# Fitting a nanobody to an acidic helix on a rhodanese domain

How does a protein take hold of a surface that is acidic at one end, polar at the other and thinly hydrophobic in between? Burying a carboxylate costs it its water, so a binder must offer charges or hydrogen bonds in exchange. That was the problem posed by this site, a mostly helical patch on a rhodanese domain-containing protein from Roseobacteraceae.

The target: MDIKEISDQFYIAPQITEADFALLRDKGIRSIICNRPDGEDAGQPRFQDLSNKAQKQGIEMRHIPVSGGIFNDESVAEFSNALNILPKPILAYCRTGMRSAALWSLAKAQDMPLSEILSATRNAGYDVKDVVRQATDRGKPTG

The starting nanobody: DVQLQASGGGSVQAGGSLRLSCVASQNISRFGLIGWYRQVPGSQRERVALIFMGRPRYAGSVEGRFTISRDNAKNSIYLQMNNLKPEDSAVYYCRALGKGDYWGQGTQVTVSS

The predicted pose of the binder on its target:
């Protein structure tokens, strides 16, 4: 299982299945954010099915789907809201983890220096440099 | 909890102007997204004008005609709507999203041709 800690109490993974819940419970995961729209691949677990099973195990799930590499303002703001209010630790996932890493980076851009964001995501195997650079070109970084 | 109170709607002829106000019960300057959405009956709410991470963002249909602003001292968000068109008729809702997700009660805007 390819779960990576990006920051304290926050993890990113590729697509999860029901079989993963025992390990997630063992790691103390209390919340899961799904950044993957339903129906991207054959055999992909549906969000609602995973959410129903997670709830029975005391794990809260939220769906913030992103497709086509399009990170609109609402999705970033919804992800930031989830980071603030969901019980920690939190796991976010999509197909590969890349969209989740990008959303985390964009949500943290106002709270965290860019160098820290890039280091944390790179250490976890995700290169978000282009996503964060494009957002900086459209808006001003904090600080 | 944050409570949002929207006002300033009304009826106006095409080409006219209105100014919407949204007063928050608490400081909303730290929310990553604040602004205005609108809804026509039978449709989903759509983005109108937002301040996202300190920068204004506009739907293409209102750009150049609407201006979003804020007054942090009054915990207020404003929408100046100029050159109004009948297709701008809707219920307008203010929103604050980031450290919670809060909506105003809505204010009706009706533009007659």
């Amino acid at each position: 299982m390819d779960i990576k800690e990006i920051s304290d109490q926050f993890y990113i993974a590729p697509q999860i299945t029901e079989a993963d819940f025992a390990l997630l419970r063992d790691k103390g995961i209390r919340s899961i954010i799904c950044n993957r729209p339903d129906g991207e691949d054959a055999g992909q677990p549906r969000f609602q099915d995973l959410s129903n099973k997670a709830q029975k195990q005391g794990i809260e799930m939220r769906h913030i789907p992103v497709s086509g590499g399009i990170f609109n303002d609402e999705s970033v703001a919804e992800f930031s809201n989830a980071l603030n209010i969901l019980p920690k630790p939190i796991l976010a996932y999509c197909r590969t983890g890349m969209r989740s890493a990008a959303l985390w980076s964009l949500a943290k851009a106002q709270d965290m220096p860019l160098s820290e964001i890039l280091s944390a995501t790179r250490n976890a195997g995700y290169d978000v440099k282009d996503v964060v650079r494009q957002a900086t070109d459209r808006g001003k970084p904090t600080g | 909890d944050v409570q949002l109170q929207a006002s300033g709607g009304g009826s106006v002829q095409a080409g006219g102007s209105l100014r919407l106000s949204c007063v928050a019960s608490q400081n909303i300057s730290r929310f990553g997204l604040i602004g205005w959405y609108r809804q026509v009956p039978g449709s989903q709410r759509e983005r109108v004008a937002l301040i996202f991470m300190g920068r204004p963002r506009y739907a293409g249909s209102v750009e150049g005609r609407f201006t979003i602003s804020r007054d942090n001292a009054k915990n207020s968000i404003y929408l100046q709507m100029n050159n109004l068109k009948p297709e701008d008729s809707a219920v307008y809702y203010c929103r604050a999203l980031g450290k919670g997700d809060y909506w105003g009660q809505g204010t009706q805007v009706t533009v007659s041709s």

Every structure here was modelled, and every effect on binding was a computer prediction rather than a measurement. Numbering runs sequentially along each chain, without an antibody scheme.

At the start, the binder's Arg57, Arg47 and Arg95 formed salt bridges with the target's Asp73, Glu74 and Glu78, respectively. Its Leu33, Phe52 and Leu97 lay along the same helix, while the backbone at Gly98 and Gly100 hydrogen-bonded to the target's Asn84 and Asn81. Each mutant was compared with the parent sequence, meaning the best design up to that point.

## R55L + K99N

This mutant scored far above the starting design and became the parent sequence. In CDR2, Arg55 had rested against the target's Arg138 and Gly139, hydrogen-bonding to the Arg138 backbone; leucine only brushed Gly139 and Pro141. In CDR3, position 99 stayed peripheral. Removing positive charge near the target's Arg138 and Lys140 may have helped, although the two substitutions were not separated.

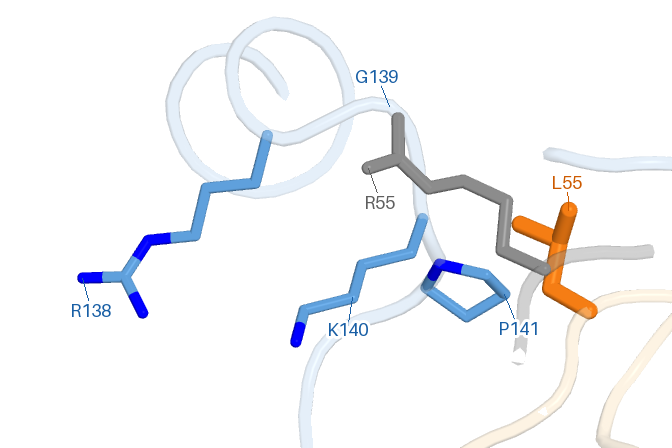
R55L beside target Arg138 to Pro141, with the old side chain in gray, the new one in orange and target residues in blue. In every panel, a dashed line is a polar contact in that particular model; the text counts only contacts that most of the models share.

## L97I + G98W

These CDR3 substitutions scored far below the parent sequence. Leu97 had reached the target's Ala77, Glu78 and Asn81, whereas isoleucine kept only Ala77. Trp98 lost glycine's backbone hydrogen bond to the target's Asn84, and the binder's Asp101 came close to the similarly charged Glu78. Branching and bulk probably unsettled a closely fitted loop.

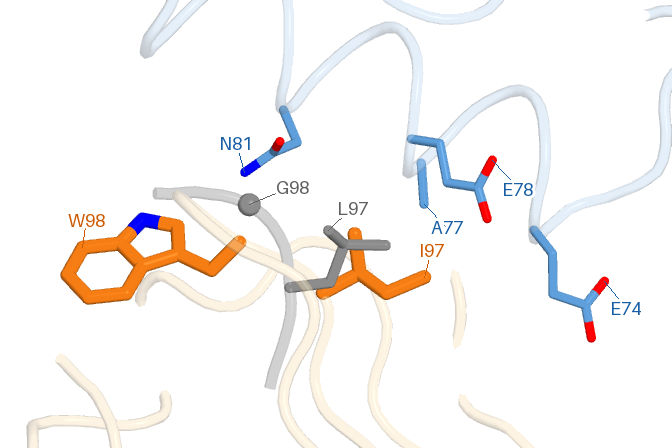
L97I and G98W with target Glu74, Ala77, Glu78 and Asn81.

## L50D + R57K

The score fell far below that of the parent sequence, and the model could not place the binder reliably. In CDR2, Leu50 had touched the target's Glu74, so aspartate would have put acid against acid. Lysine kept Arg57's charge but lacked the broad guanidinium that had paired with the target's Asp73. Either could have mattered.

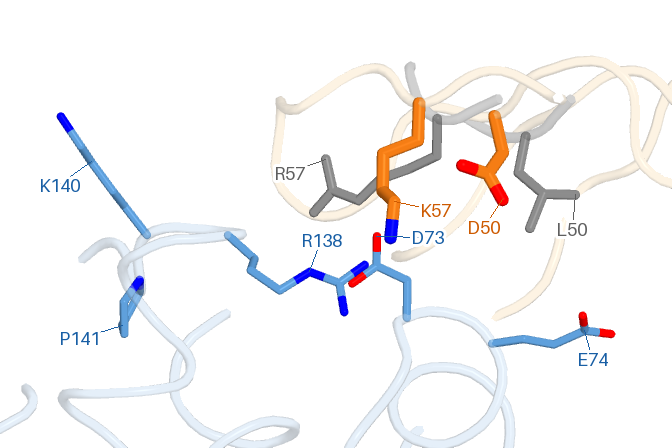
L50D and R57K near target Asp73, Glu74 and Lys140.

## L33W + N99Q

This pair also scored far below the parent sequence, with no dependable binding geometry. In CDR1, Leu33 had sat against the target's Glu74 and Ala77, while Asn99 merely grazed the helix. An indole too large for leucine's space seemed the likelier cause.

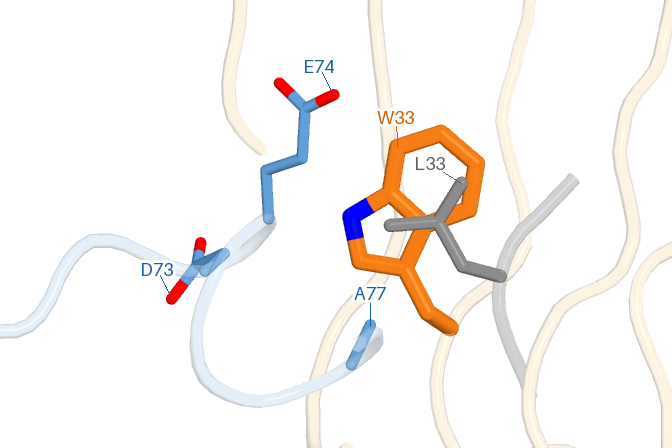
L33W facing target Asp73, Glu74 and Ala77.

## L33N + M53W + L97H

With a substitution in each CDR, the mutant scored far below the parent sequence, and its placement was uncertain. Both leucines that had covered the target's Ala77 became polar, and Met53, which had leaned on the target's Gln110, became a rigid ring. Lost hydrophobic cover was one plausible explanation, crowding another.

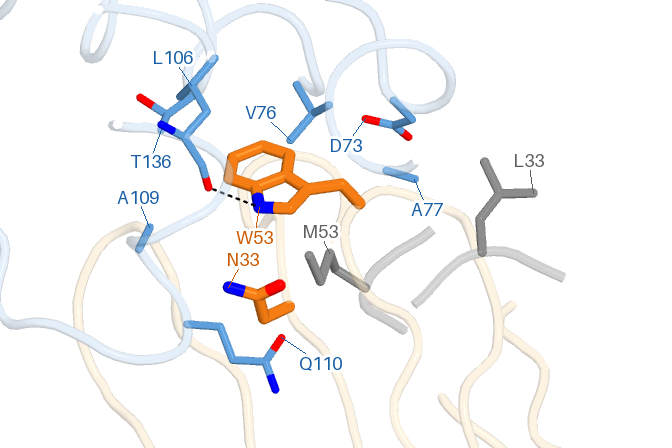
L33N and M53W near target Ala77 and Gln110.

## M53R + L55R + N99K

This combination scored far below the parent sequence. Arg53 kept methionine's contact with the target's Gln110 and added hydrogen bonds to the backbone of Leu106 and Ala107. Arg55 regained its bond to the target's Arg138, while the binder's Gly98 lost its bond to Asn84. Extra hydrogen bonds thus guaranteed nothing. Because the mutant also undid both earlier substitutions, the drop could not be assigned to Arg53.

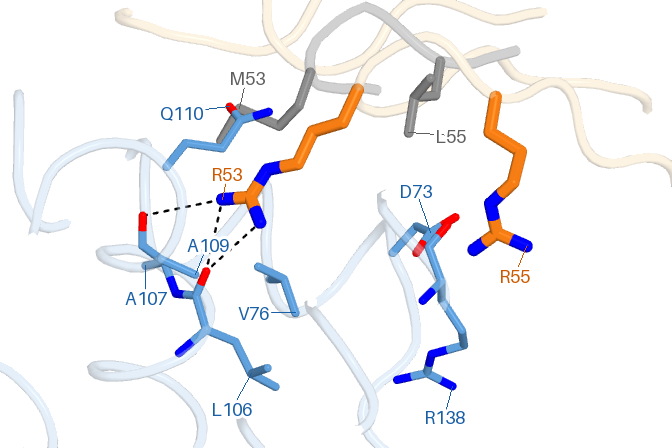
M53R and L55R with target Leu106, Ala107, Gln110 and Arg138.

## R30T + G32M + N99K

Here the score rose above that of the parent sequence, and all three substitutions were carried forward. In CDR1, Gly32 had made no lasting contact, but methionine settled against the target's Val76, Ala77, Ser80 and Ala107, although the binder's Phe52 gave up Ala77. Position 30 had no persistent contact before or after, and position 99, lysine again, remained marginal. Filling that largely nonpolar patch was the most plausible source of the gain, though it was not tested alone.

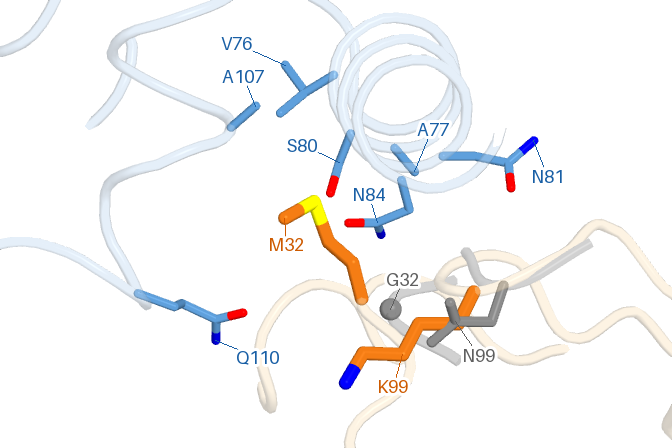
G32M and N99K with target Val76, Ala77, Ser80, Asn81, Asn84 and Ala107.

## L97N + G100L

Against the new parent sequence, this mutant scored far below, and no trustworthy complex emerged. Asparagine withdrew the hydrocarbon that Leu97 had laid across the target's Ala77, Glu78 and Asn81. Leucine added bulk where Gly100's backbone had bonded to Asn81, possibly holding CDR3 off the helix.

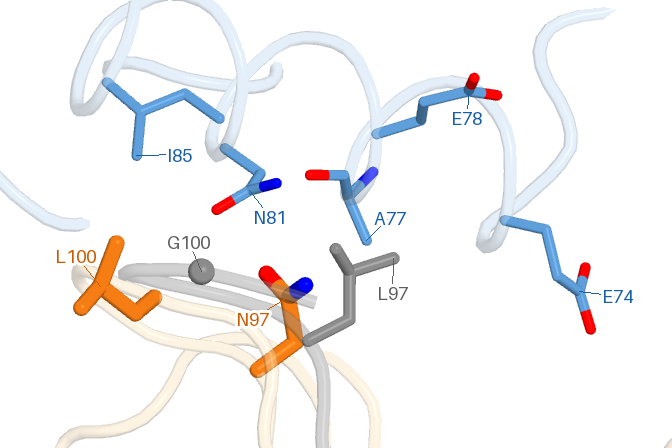
L97N and G100L near target Ala77, Glu78 and Asn81.

## M32W + L97Q + K99Y

These three substitutions left the score far below that of the parent sequence and the binding mode unresolved. Tryptophan may have been too bulky for Met32's place by the target's Val76 and Ala107, and glutamine made Leu97's contact surface polar. Lys99 had offered little contact to lose.

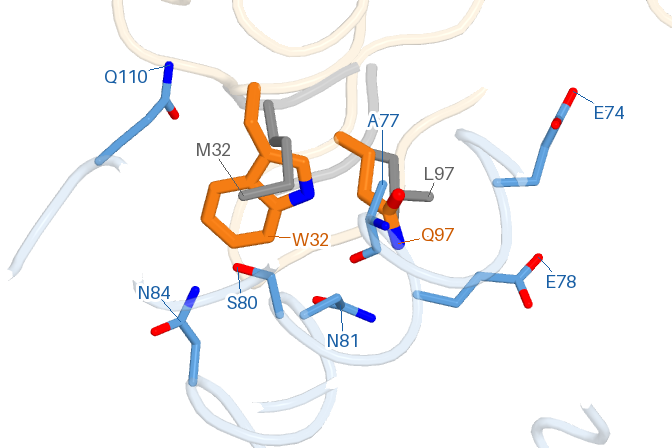
M32W and L97Q, overlaid on the parent's pose, near target Ala77, Ser80 and Asn81.

## L33Y + L97F + K99N

This mutant, too, came in far below the parent sequence and could not be positioned with confidence. Asn99 had been tolerated earlier, so suspicion fell on the rings replacing the two leucines around the target's Ala77. Hydrophobicity alone was apparently insufficient without the appropriate shape.

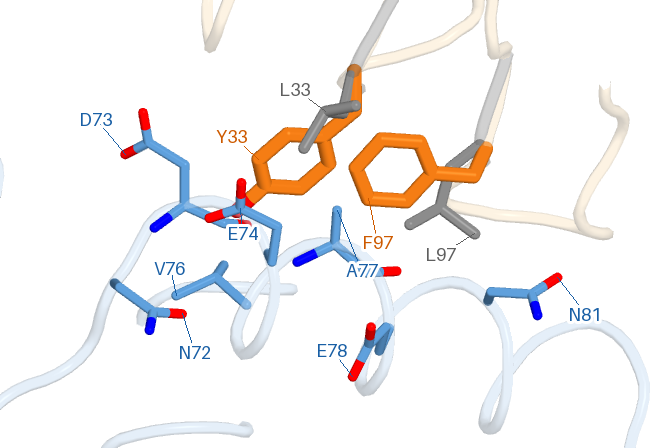
L33Y and L97F, overlaid on the parent's pose, along target Asn72 to Asn81.

## R57Y + G98R

The pair scored far below the parent sequence, without a credible pose. Tyrosine removed the positive charge near the target's Lys140, but with it Arg57's salt bridge to Asp73. Arginine at 98 may also have disturbed the backbone that had bonded to the target's Asn84.

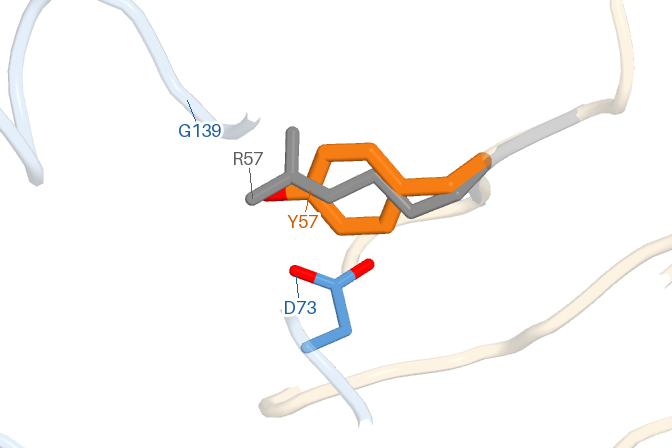
R57Y, overlaid on the parent's pose, near target Asp73 and Gly139.

## M32V + M53R + G98T

The resulting score was far below that of the parent sequence. Of Met32's target partners, the shorter valine reached only Ala77. Arg53 again bonded to the backbone of the target's Leu106 and Ala107. Thr98's backbone bonded to the target's Asn81 instead of Asn84, and Gly100 lost its own bond. Added contacts from the binder's Leu50 and Phe52 apparently could not offset an emptier patch and a shifted loop.

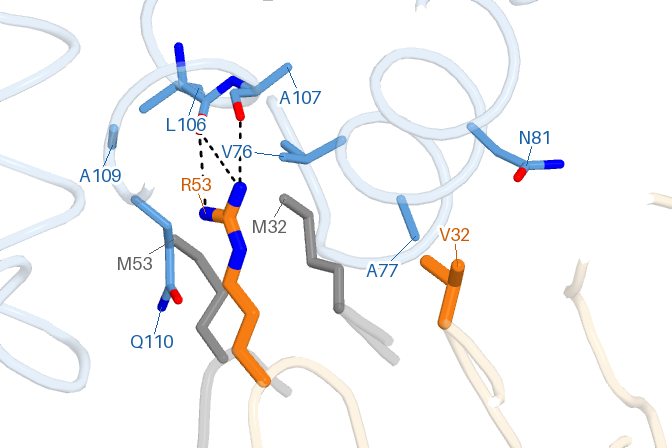
M32V and M53R with target Val76, Ala77, Leu106, Ala107 and Gln110.

## M32Y + R57K + K99L

This mutant scored far below the parent sequence, in a different pose. Tyr32 left methionine's patch for the target's Ala109, Val132 and Thr136, and bonded to the backbone of Met112 and Leu114. Leu99 engaged the target's Ser115, while Lys57 had no stable partner in place of Asp73. These contacts described another arrangement, so they said little about the original fit.

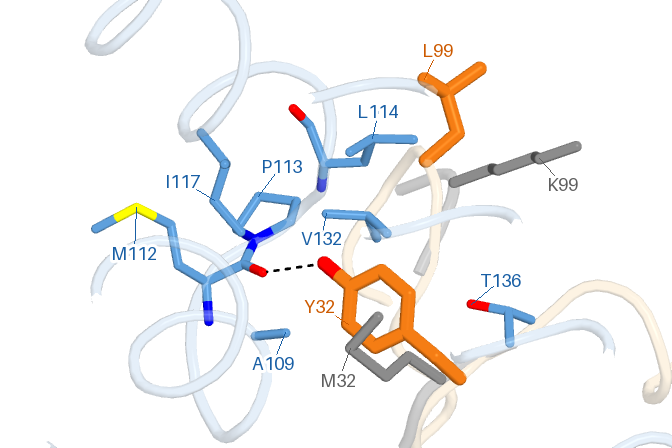
M32Y and K99L, with the old binder overlaid on the new pose, near target Ala109, Met112, Leu114 and Val132.

## K99V + G100A

Together these scored below the parent sequence, and the binder again moved. Both positions had faced the target's Asn81; now Val99 met its Asp137 and Ala100 skimmed its Arg133. Even a methyl group may have disrupted the backbone contact at 100, though valine could have contributed.

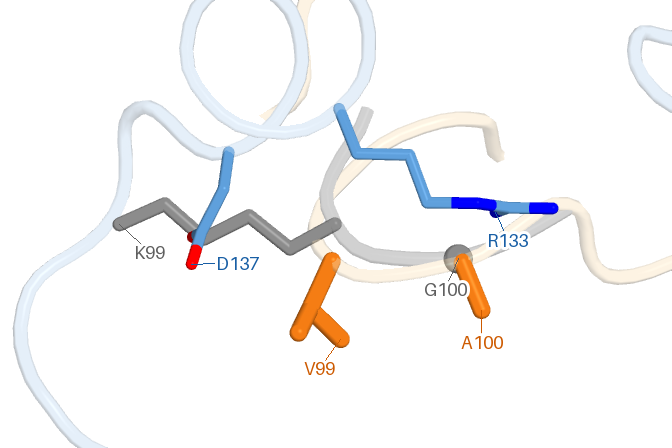
K99V and G100A, with the old binder overlaid on the new pose, near target Arg133 and Asp137.

## F52W + L97T

The mutant landed far below the parent sequence, with its docking in doubt. Phe52 had fitted among the target's Asp73, Val76 and Lys140, where tryptophan might have been crowded. Threonine, short and polar, probably could not match Leu97's reach.

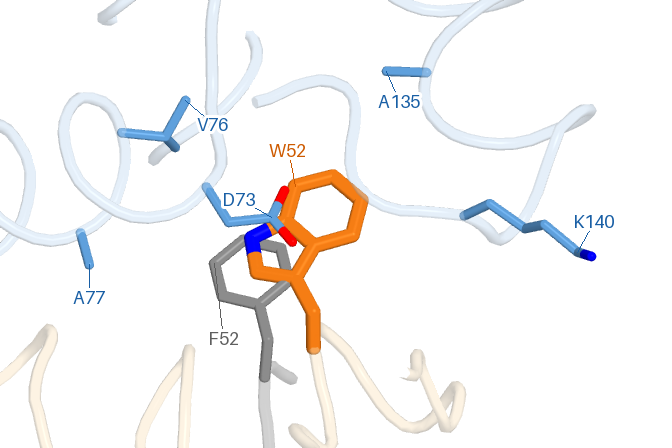
F52W near target Asp73, Val76 and Lys140.

## L33A + L50I + R57Y

This set scored far below the parent sequence and adopted a different pose. Leu33, Leu50 and Arg57 had all faced the target's Asp73 or Glu74. Their replacements grazed its Leu114, touched Ala109 and lay against Leu106, respectively. Losing a packing leucine and a salt bridge together plausibly released the acidic helix.

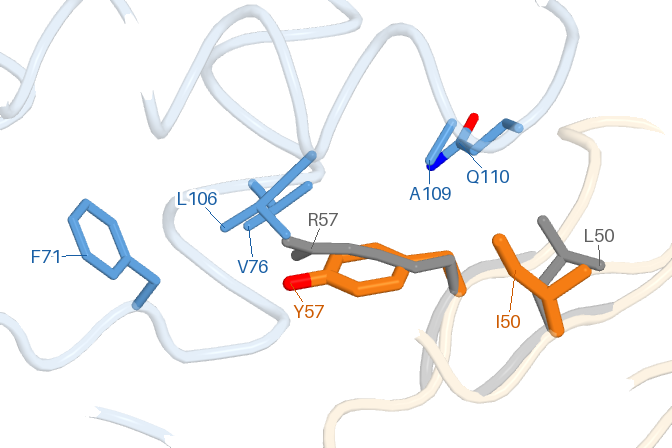
L50I and R57Y, with the old binder overlaid on the new pose, near target Leu106 and Ala109.

## What this target asked of a binder

The best design carried R30T + G32M + R55L, with position 99 back at lysine. It scored far above the start, and its interface was predicted with confidence.

Its sequence: DVQLQASGGGSVQAGGSLRLSCVASQNISTFMLIGWYRQVPGSQRERVALIFMGLPRYAGSVEGRFTISRDNAKNSIYLQMNNLKPEDSAVYYCRALGKGDYWGQGTQVTVSS

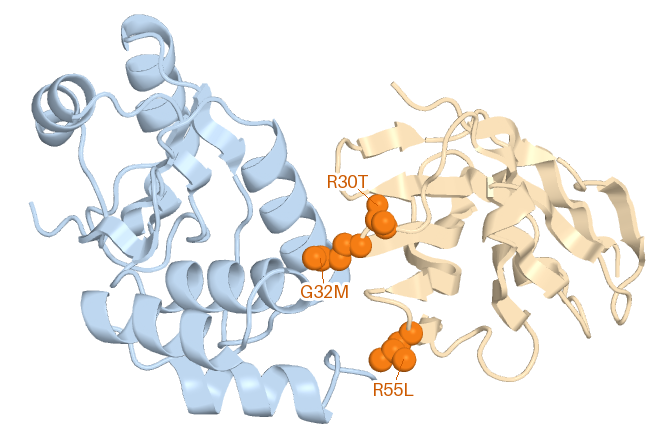
The final complex, with the target in pale blue, the binder in pale orange and the side chains changed from the start as orange spheres.

The predictions favored a nonpolar center ringed by polar partners. On the binder, that meant a long, flexible methionine at 32 over the target's Val76, Ala77, Ser80 and Ala107, leucines at 33 and 97 around Ala77, Phe52 against Val76, and Met53 against Gln110. The target's acids were met by Arg57 at Asp73, Tyr37 at Glu74 and Arg95 at Glu78. Glycines at 98 and 100 let the backbone reach the target's Asn84 and Asn81, while leucine was preferred to arginine at the peripheral position 55.

The predictions argued against large rings at binder positions 32 and 33, any of the tested replacements for Leu97 or Arg57, side chains at 98 or 100, and an acid facing the target's Glu74. Since substitutions always came in groups, each of these preferences remained an inference.